# Fitting a minibinder to an MPN domain

Oily side chains gain from being buried, while charged ones resist burial unless they find a partner. This site on a bacterial MPN domain-containing protein mixes both kinds, so a binder must cover leucines and isoleucines while accommodating the arginines and aspartates around them.

Target sequence: MKKENFTMKELPDSEKPYEKCGRDGAKSLSNAELLAVILKSGTKDKTSLALALEVLSAHPSYQGLMGLFHLTRNQLLQIHGIGPVKAVQILCAVELSKRLARESKCNATNFSRPEQLAAYFMDEMRNLETEHLYLAALDASGRLLYDKAVFKGTINYSVVNPREILRIALQCDAAQIVILHNHPSGNPIPSGEDIKMTKRLYEASDLIGIPLVDHIIIGDNRYISLKERGLI

Starting minibinder: MKKDEEIVYILIFKDKDTTIYIVVVKNKDGKYDKYRISKSGEKKFYITLEKVEKLLKLWKEEFKDDPNFELIEIENN

Predicted complex (target, then binder):
């Protein structure tokens, strides 16, 4: 039976995240405990664990790690106990995590298989609240030259302009392109508008000489490749 | 690109330090080829007459008002 008024200060030293990590490994830590270790110390009023929990709940729209992923410097500074030093620590940890993910994905020398591109983009795209269209521009060896959103909002034939996509592909000197977009519903089944927009871009990209190899629709840990479905 | 190929047109993309040429040629067999020429090199594509006409239509519809694109048409002999 849990006692009333038990606080984090009353936890034994063996429950502190730093010591737990040393004893049981980083795999044993919760997300808050991992962040607490990165923050090193709390404040006079809060343990590092309490501070980490506040950071993970601070984003107005997202919770947990997804909130952490989206927090800005100004949002971090609004948390009591997070000053400029701790805000930099958090921002750098997030950036390092993004670079590690990219480095692991970019070790693949060939992104021609849809599962490789889907895996690369899945975590970023599966949780977006609105539709986003991403461009993956590839060189002749299959290395990723560009991996950013090029349009945000409802994706359809009349809104997605081949000119802008092909301008970026030309700026990158891409040998081939793939587009990706998410369905916030989590269901990656293509709509008729998805197919129409894809065919328009496919014709334009072929004529310019930077072929559109695939269109990948990202759902919740699931994807559909229009190339695999024979729709391009 | 070979010296015996007759240039039909050149589509130029230019933005800051990036210049890409898309060159459509008619070869000695009366067929067409398309080259993309950039700092990274030259790449050749097969292209049909139908697609040559579609490329010009695409330029007129999507790119002619874009200052980063220029089309130079060469008169055929």
């Amino acid at each position: 039976m849990k006692k009333e008024n038990f606080t984090m200060k009353e936890l034994p030293d063996s429950e502190k995240p730093y010591e737990k990590c040393g004893r049981d490994g980083a795999k044993s830590l919760s997300n808050a405990e991992l962040l607490a270790v990165i923050l090193k110390s709390g404040t006079k009023d809060k343990t590092s664990l309490a501070l980490a929990l506040e950071v993970l709940s601070a984003h107005p729209s997202y919770q947990g790690l997804m909130g952490l992923f989206h927090l800005t410097r100004n949002q971090l500074l609004q948390i009591h106990g997070i000053g400029p030093v701790k805000a930099v620590q958090i921002l750098c940890a997030v950036e390092l995590s993004k670079r590690l993910a990219r480095e692991s994905k970019c070790n693949a020398t060939n992104f021609s298989r849809p599962e490789q591109l889907a895996a690369y983009f899945m975590d970023e795209m599966r949780n977006l609240e609105t539709e986003h269209l991403y461009l993956a521009a590839l060189d002749a060896s299959g290395r990723l030259l560009y991996d950013k959103a090029v349009f945000k909002g409802t994706i359809n034939y009349s809104v997605v302009n081949p000119r802008e996509i092909l301008r970026i592909a030309l700026q990158c000197d891409a040998a081939q392109i793939v587009i990706l977009h998410n369905h916030p519903s989590g269901n990656p089944i293509p709509s008729g508008e998805d197919i129409k927009m894809t065919k328009r871009l496919y014709e334009a990209s072929d004529l310019i000489g930077i072929p559109l190899v695939d269109h990948i629709i990202i759902g919740d840990n699931r994807y559909i490749s229009l190339k695999e479905r024979g729709l391009i | 690109m070979k010296k015996d190929e007759e240039i039909v047109y050149i589509l130029i993309f230019k933005d800051k330090d990036t210049t890409i040429y898309i060159v459509v040629v008619k070869n000695k067999d009366g067929k067409y080829d398309k080259y993309r020429i950039s700092k990274s090199g030259e790449k050749k594509f097969y292209i049909t007459l139908e697609k040559v006409e579609k490329l010009l239509k695409l330029w007129k519809e999507e790119f002619k008002d874009d200052p980063n694109f220029e089309l130079i048409e060469i008169e055929n002999n």

The binder has 77 residues, and every residue numbered above that belongs to the target. Each variant is built on the running best and compared with it. All structures and changes in binding are computed, and none is measured.

## 1. What does K54V do in the binder's helix?

Prediction: Binding is weaker. The binder's Lys54 packs against the target's Leu207, whereas valine makes no steady contact. Nearby Leu58 also loses the target's Leu207 and Ile208. Valine is more hydrophobic, but probably lacks the reach of lysine's carbon chain.

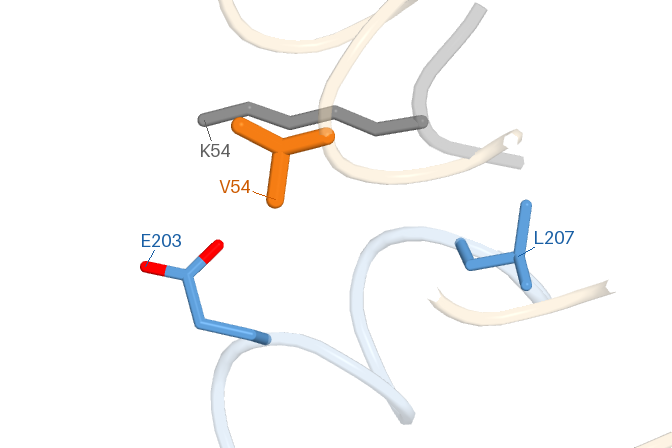
K54V beside the target's Glu203 and Leu207, with the old side chain gray, the new one orange and target residues blue. Only one of the repeated predictions is pictured each time, with dashes for its possible hydrogen bonds; the text counts only contacts that most of the models share.

## 2. How does R36K fare in the third strand?

Prediction: R36K is expected to stabilize the complex greatly. Arg36 hydrogen-bonds to the target backbone at Ala174 and Gly209. Lysine gives up the Gly209 bond, keeps the other, forms a salt bridge with Asp173 and packs against Ile210. Its compact charged tip may suit this loop region better than arginine's broad one. This becomes the running best.

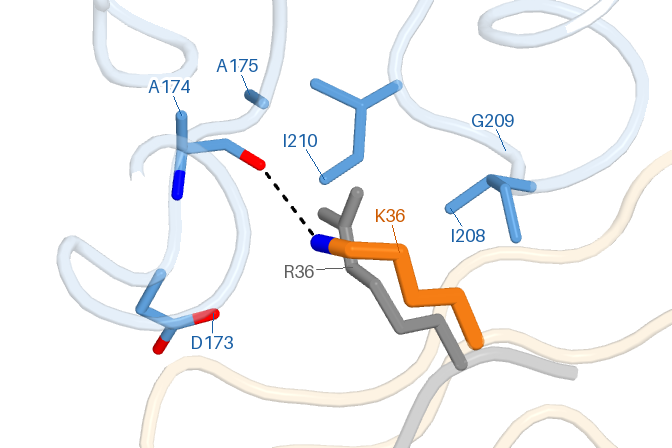
R36K with the target's Asp173, Ala174, Gly209 and Ile210.

## 3. What happens with F63Q in the helix?

Prediction: Binding is much weaker. The binder's Phe63 lies against the target's Arg163, and with glutamine no reliable bound arrangement emerges. A flat, nonpolar ring can pair well with arginine, and a flexible amide may be a poor replacement.

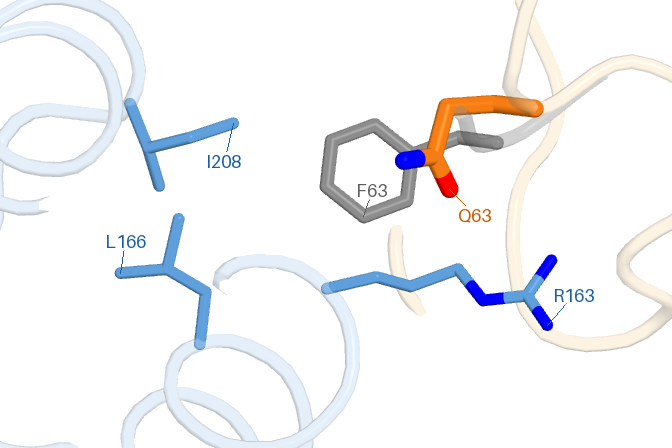
F63Q superimposed on the earlier pose, near the target's Arg163, Leu166 and Ile208.

## 4. How does the helix respond to L55M?

Prediction: The substitution should strongly destabilize the complex. Leu55 rests on the target's Leu207, but the methionine variant cannot be placed with confidence. Both side chains are hydrophobic, which suggests that leucine's particular shape matters.

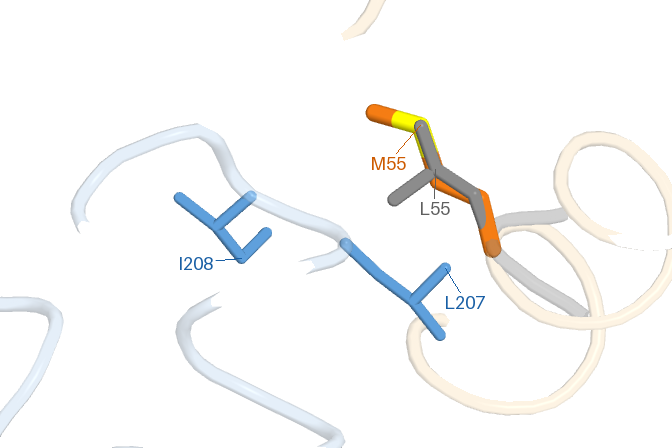
L55M with the target's Leu207 and Ile208.

## 5. What is the effect of F13Y in the first strand?

Prediction: Binding weakens sharply. Phe13 packs against the target's Leu170 and Gln171. Tyrosine keeps both, reaches Arg167 and adds a hydrogen bond to Gln171, while the binder's Phe45 loses the target's Gly209. These contacts do not readily explain so large a setback, though accommodating the hydroxyl may shift the binder.

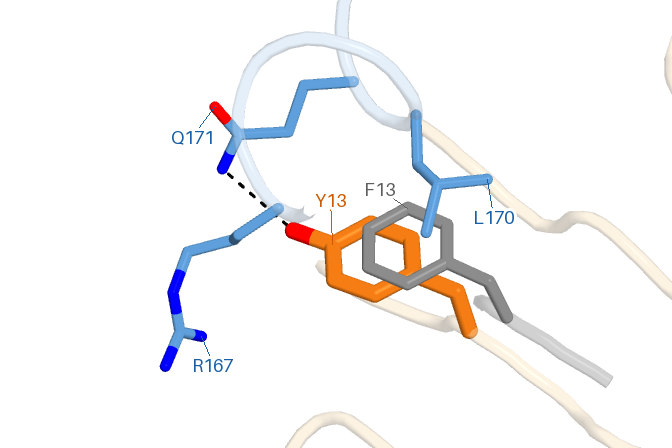
F13Y with the target's Arg167, Leu170 and Gln171.

## 6. What does I22E do in the second strand?

Prediction: I22E is computed to destabilize the complex severely. The binder's Ile22 meets the target's Ile208, and glutamate leaves the docking uncertain. The substitution probably spoils a close hydrophobic fit, with the added cost of burying a charge.

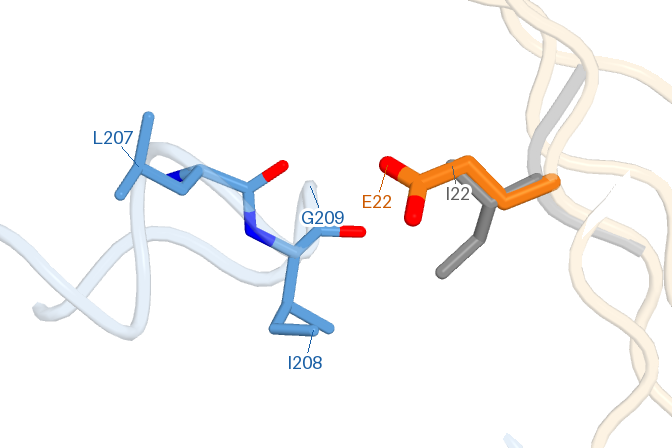
I22E superimposed on the earlier pose, near the target's Leu207, Ile208 and Gly209.

## 7. And I22M at the same position?

Prediction: Here too, binding is far weaker. Methionine only grazes the target's Leu170 and Ile208, where isoleucine sits firmly on the latter. The binder's Phe63 gains the target's Leu166, but Lys36 loses Ile210. Hydrophobicity apparently needs the proper shape to be useful here.

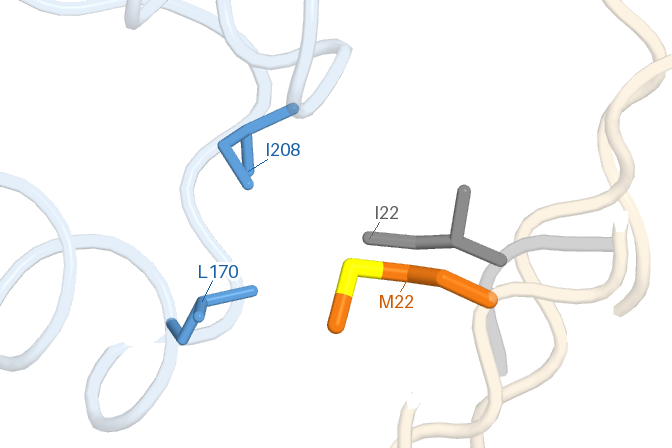
I22M with the target's Leu170 and Ile208.

## 8. How does L55A + F63Y change things?

Prediction: The pair is expected to destabilize the complex heavily. The original residues pack on the target's Leu207 and Arg163, respectively, and the variant has no trustworthy binding mode. Alanine removes bulk and tyrosine adds a hydroxyl, but their effects cannot be separated.

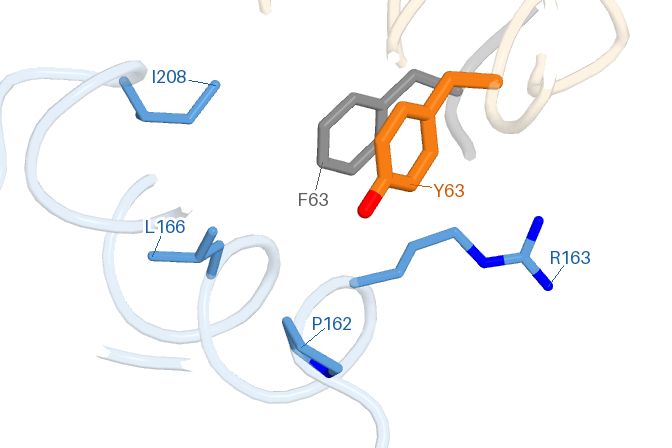
F63Y superimposed on the earlier pose, near the target's Pro162, Arg163, Leu166 and Ile208.

## 9. What follows from K34G + F45V in the strands?

Prediction: Binding drops steeply. Lys34 hydrogen-bonds to the target backbone at Asp206 and Leu207, while Phe45 covers Gly209. With both side chains cut back, the binder's position becomes uncertain. Either loss could be responsible.

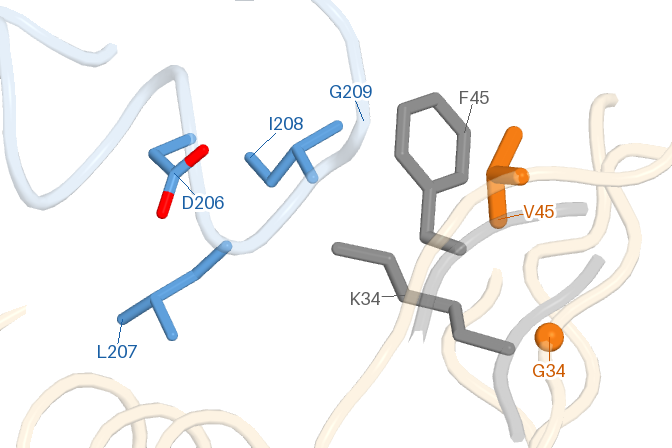
K34G + F45V with the target's Asp206, Leu207, Ile208 and Gly209.

## 10. What about K34V alone?

Prediction: This variant should also bind much more weakly, and it yields no dependable pose. Lys34 reaches the target's Asp206 and Leu207 near the end of a helix, where exposed backbone carbonyls welcome a positive hydrogen-bond donor. Neither valine nor glycine offers such a side chain, which could explain both results.

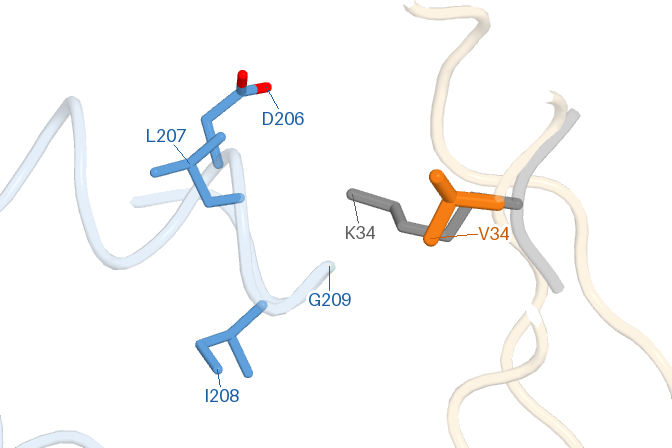
K34V superimposed on the earlier pose, near the target's Asp206 and Leu207.

## 11. How does F63H compare with the running best?

Prediction: F63H is modelled to destabilize the complex substantially. The packing of Phe63 on the target's Arg163 gives way to an unresolved interface. Histidine is aromatic, but perhaps too small and polar to stand in for phenylalanine.

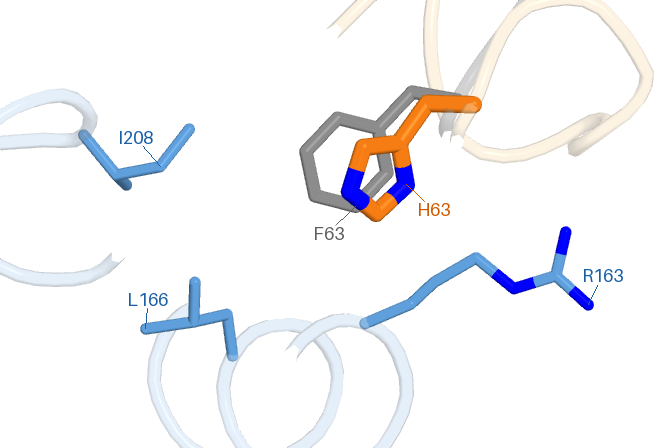
F63H superimposed on the earlier pose, near the target's Arg163, Leu166 and Ile208.

## 12. What does F63D bring?

Prediction: Binding is again much weaker. Aspartate could in principle pair with the target's Arg163, yet no convincing complex forms. Along with glutamine and histidine, this suggests that the position needs a broad nonpolar surface more than a polar partner.

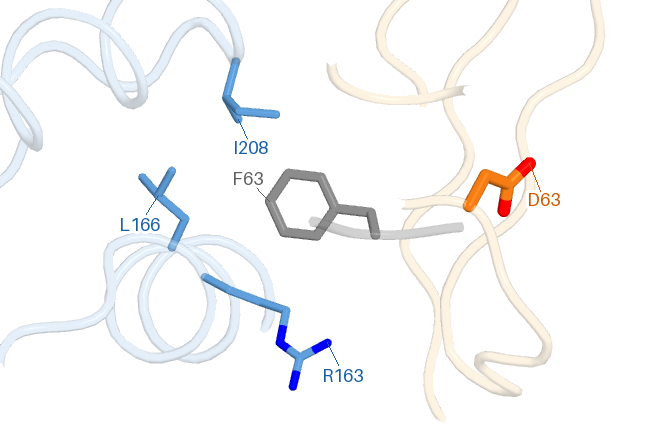
F63D superimposed on the earlier pose, near the target's Arg163, Leu166 and Ile208.

## 13. What comes of I7P + W59Y?

Prediction: Binding is stronger. Neither position, one in the first strand and one in the helix, touches the target steadily before or after. The binder's Glu62 trades a backbone hydrogen bond to the target's Arg163 for packing against it, which hardly explains the gain. An indirect effect through the binder's fold is possible, and neither substitution can take sole credit. Both join R36K in the running best.

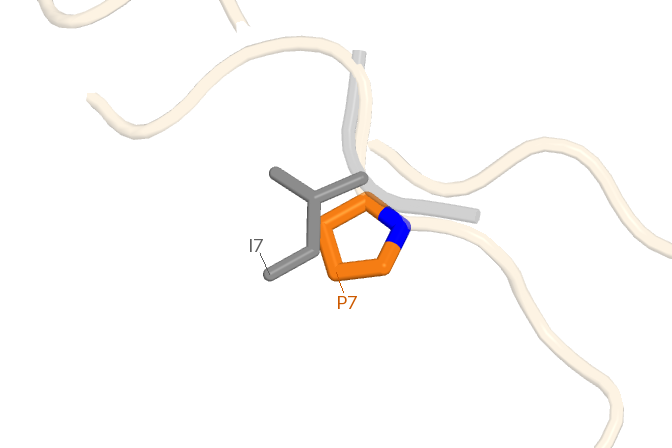
I7P, with no target residue close enough to be drawn.

## 14. How does L55I play out?

Prediction: The swap is expected to destabilize the complex considerably. Isoleucine still touches the target's Leu207, but other contacts rearrange. The binder's Asp15 replaces Thr18 in bonding to the target's Gln171, and Phe63 gains Ile208. Meanwhile, Lys36 loses its packing on Ile210, as does Glu62 on Arg163. As with methionine, a different shape seems to unsettle the fit.

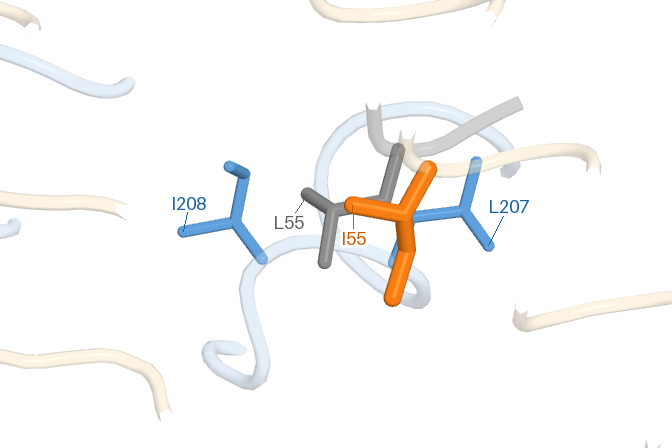
L55I with the target's Leu207 and Ile208.

## 15. What does I22T do?

Prediction: Binding is far weaker. Threonine branches like isoleucine but is smaller and polar, and the contact with the target's Ile208 gives way to an uncertain pose. The replacements tried here suggest a need for both isoleucine's shape and its oily surface.

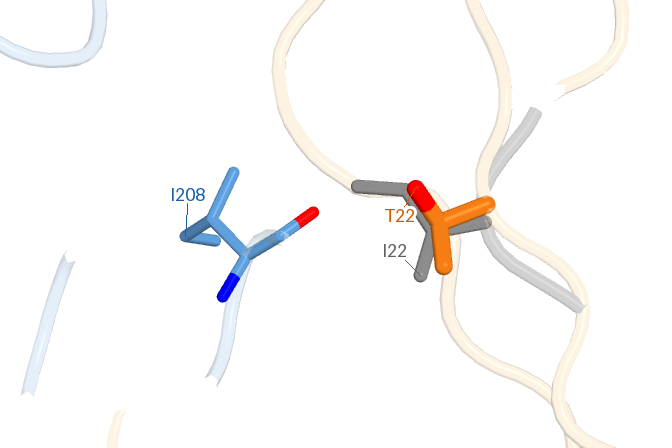
I22T superimposed on the earlier pose, near the target's Ile208.

## 16. What happens with M1P at the N terminus?

Prediction: Binding is essentially unchanged. Neither methionine nor proline makes steady contact with the target from this terminal loop. The running best keeps Met1.

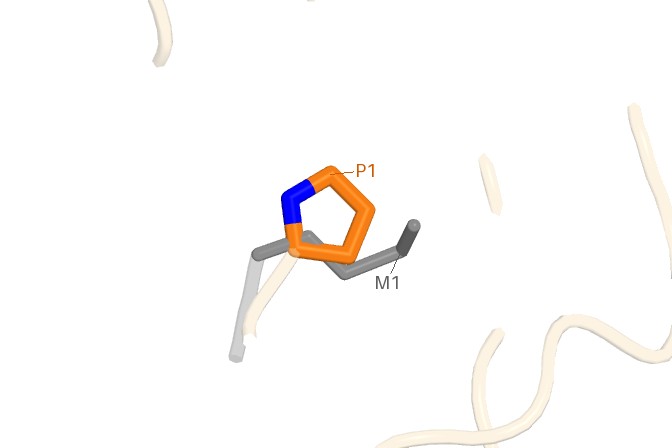
M1P, with no target residue within drawing range.

## 17. How does E62D + F69N fare?

Prediction: Together they should destabilize the complex markedly. Aspartate preserves the helix contact with the target's Arg163, but in the fifth strand asparagine loses phenylalanine's packing on Leu170. The binder's Asp66 also loses its salt bridge to Arg167, and Asp15 replaces Phe13 against Gln171. Uncovering Leu170 is a plausible cause, although neither substitution is tested alone.

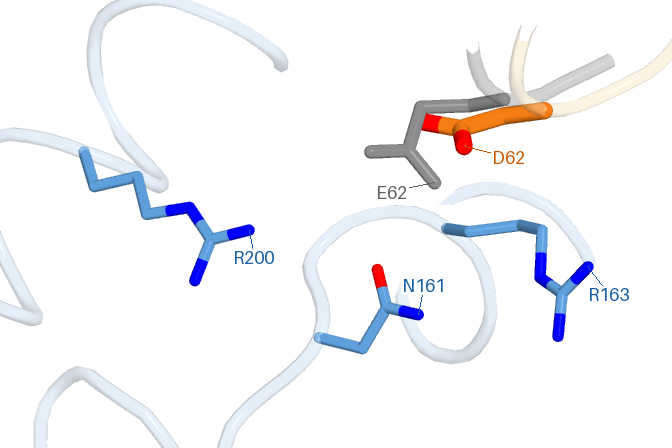
E62D with the target's Asn161, Arg163 and Arg200.

## The resulting design

The overall best is variant 13, carrying I7P + R36K + W59Y. Its interface is modelled with confidence, and its predicted binding is much stronger than that of the starting design.

Final sequence: MKKDEEPVYILIFKDKDTTIYIVVVKNKDGKYDKYKISKSGEKKFYITLEKVEKLLKLYKEEFKDDPNFELIEIENN

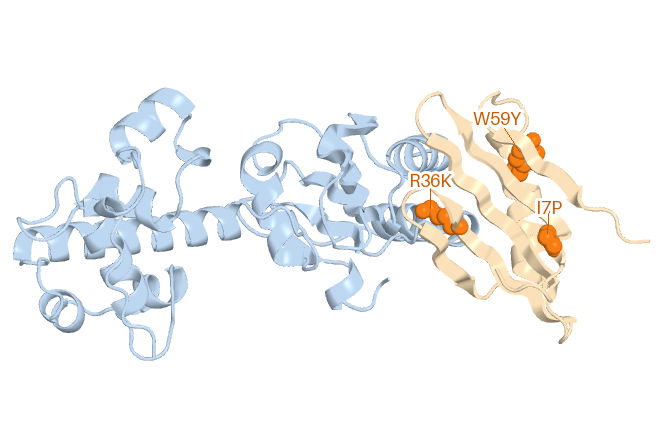
The final complex, with the target pale blue, the binder pale orange and the side chains that differ from the start as orange spheres.

## What this target wants

The predictions favor closely fitted hydrophobic side chains: the binder's Ile22 on the target's Ile208, Leu55 on Leu207, and Phe63 against Arg163. Leu58 adds packing on the target's Ala204, Leu207 and Ile208. The binder's Phe13, Ile20 and Phe69 cover Leu170, and Phe45 covers Gly209.

Around that core, they favor lysines with enough reach. The binder's Lys34 bonds to the target backbone at Asp206 and Leu207. Lys36 pairs with Asp173 while touching Ala174 and Ile210, and Lys54 lies across Leu207 and pairs with Glu203 in the final model. Salt bridges from the binder's Lys51 to Asp206 and Asp66 to Arg167 are also present, though untested by substitution. Pro7 and Tyr59 are favored as a pair, for reasons that remain unclear.

The predictions argue against polar replacements at binder positions 22 and 63, and against valine in place of Lys34 or Lys54. Even conservative swaps such as I22M, L55M, L55I and F13Y are costly in the models, so extra contacts or similar chemistry are no guarantee of a better fit.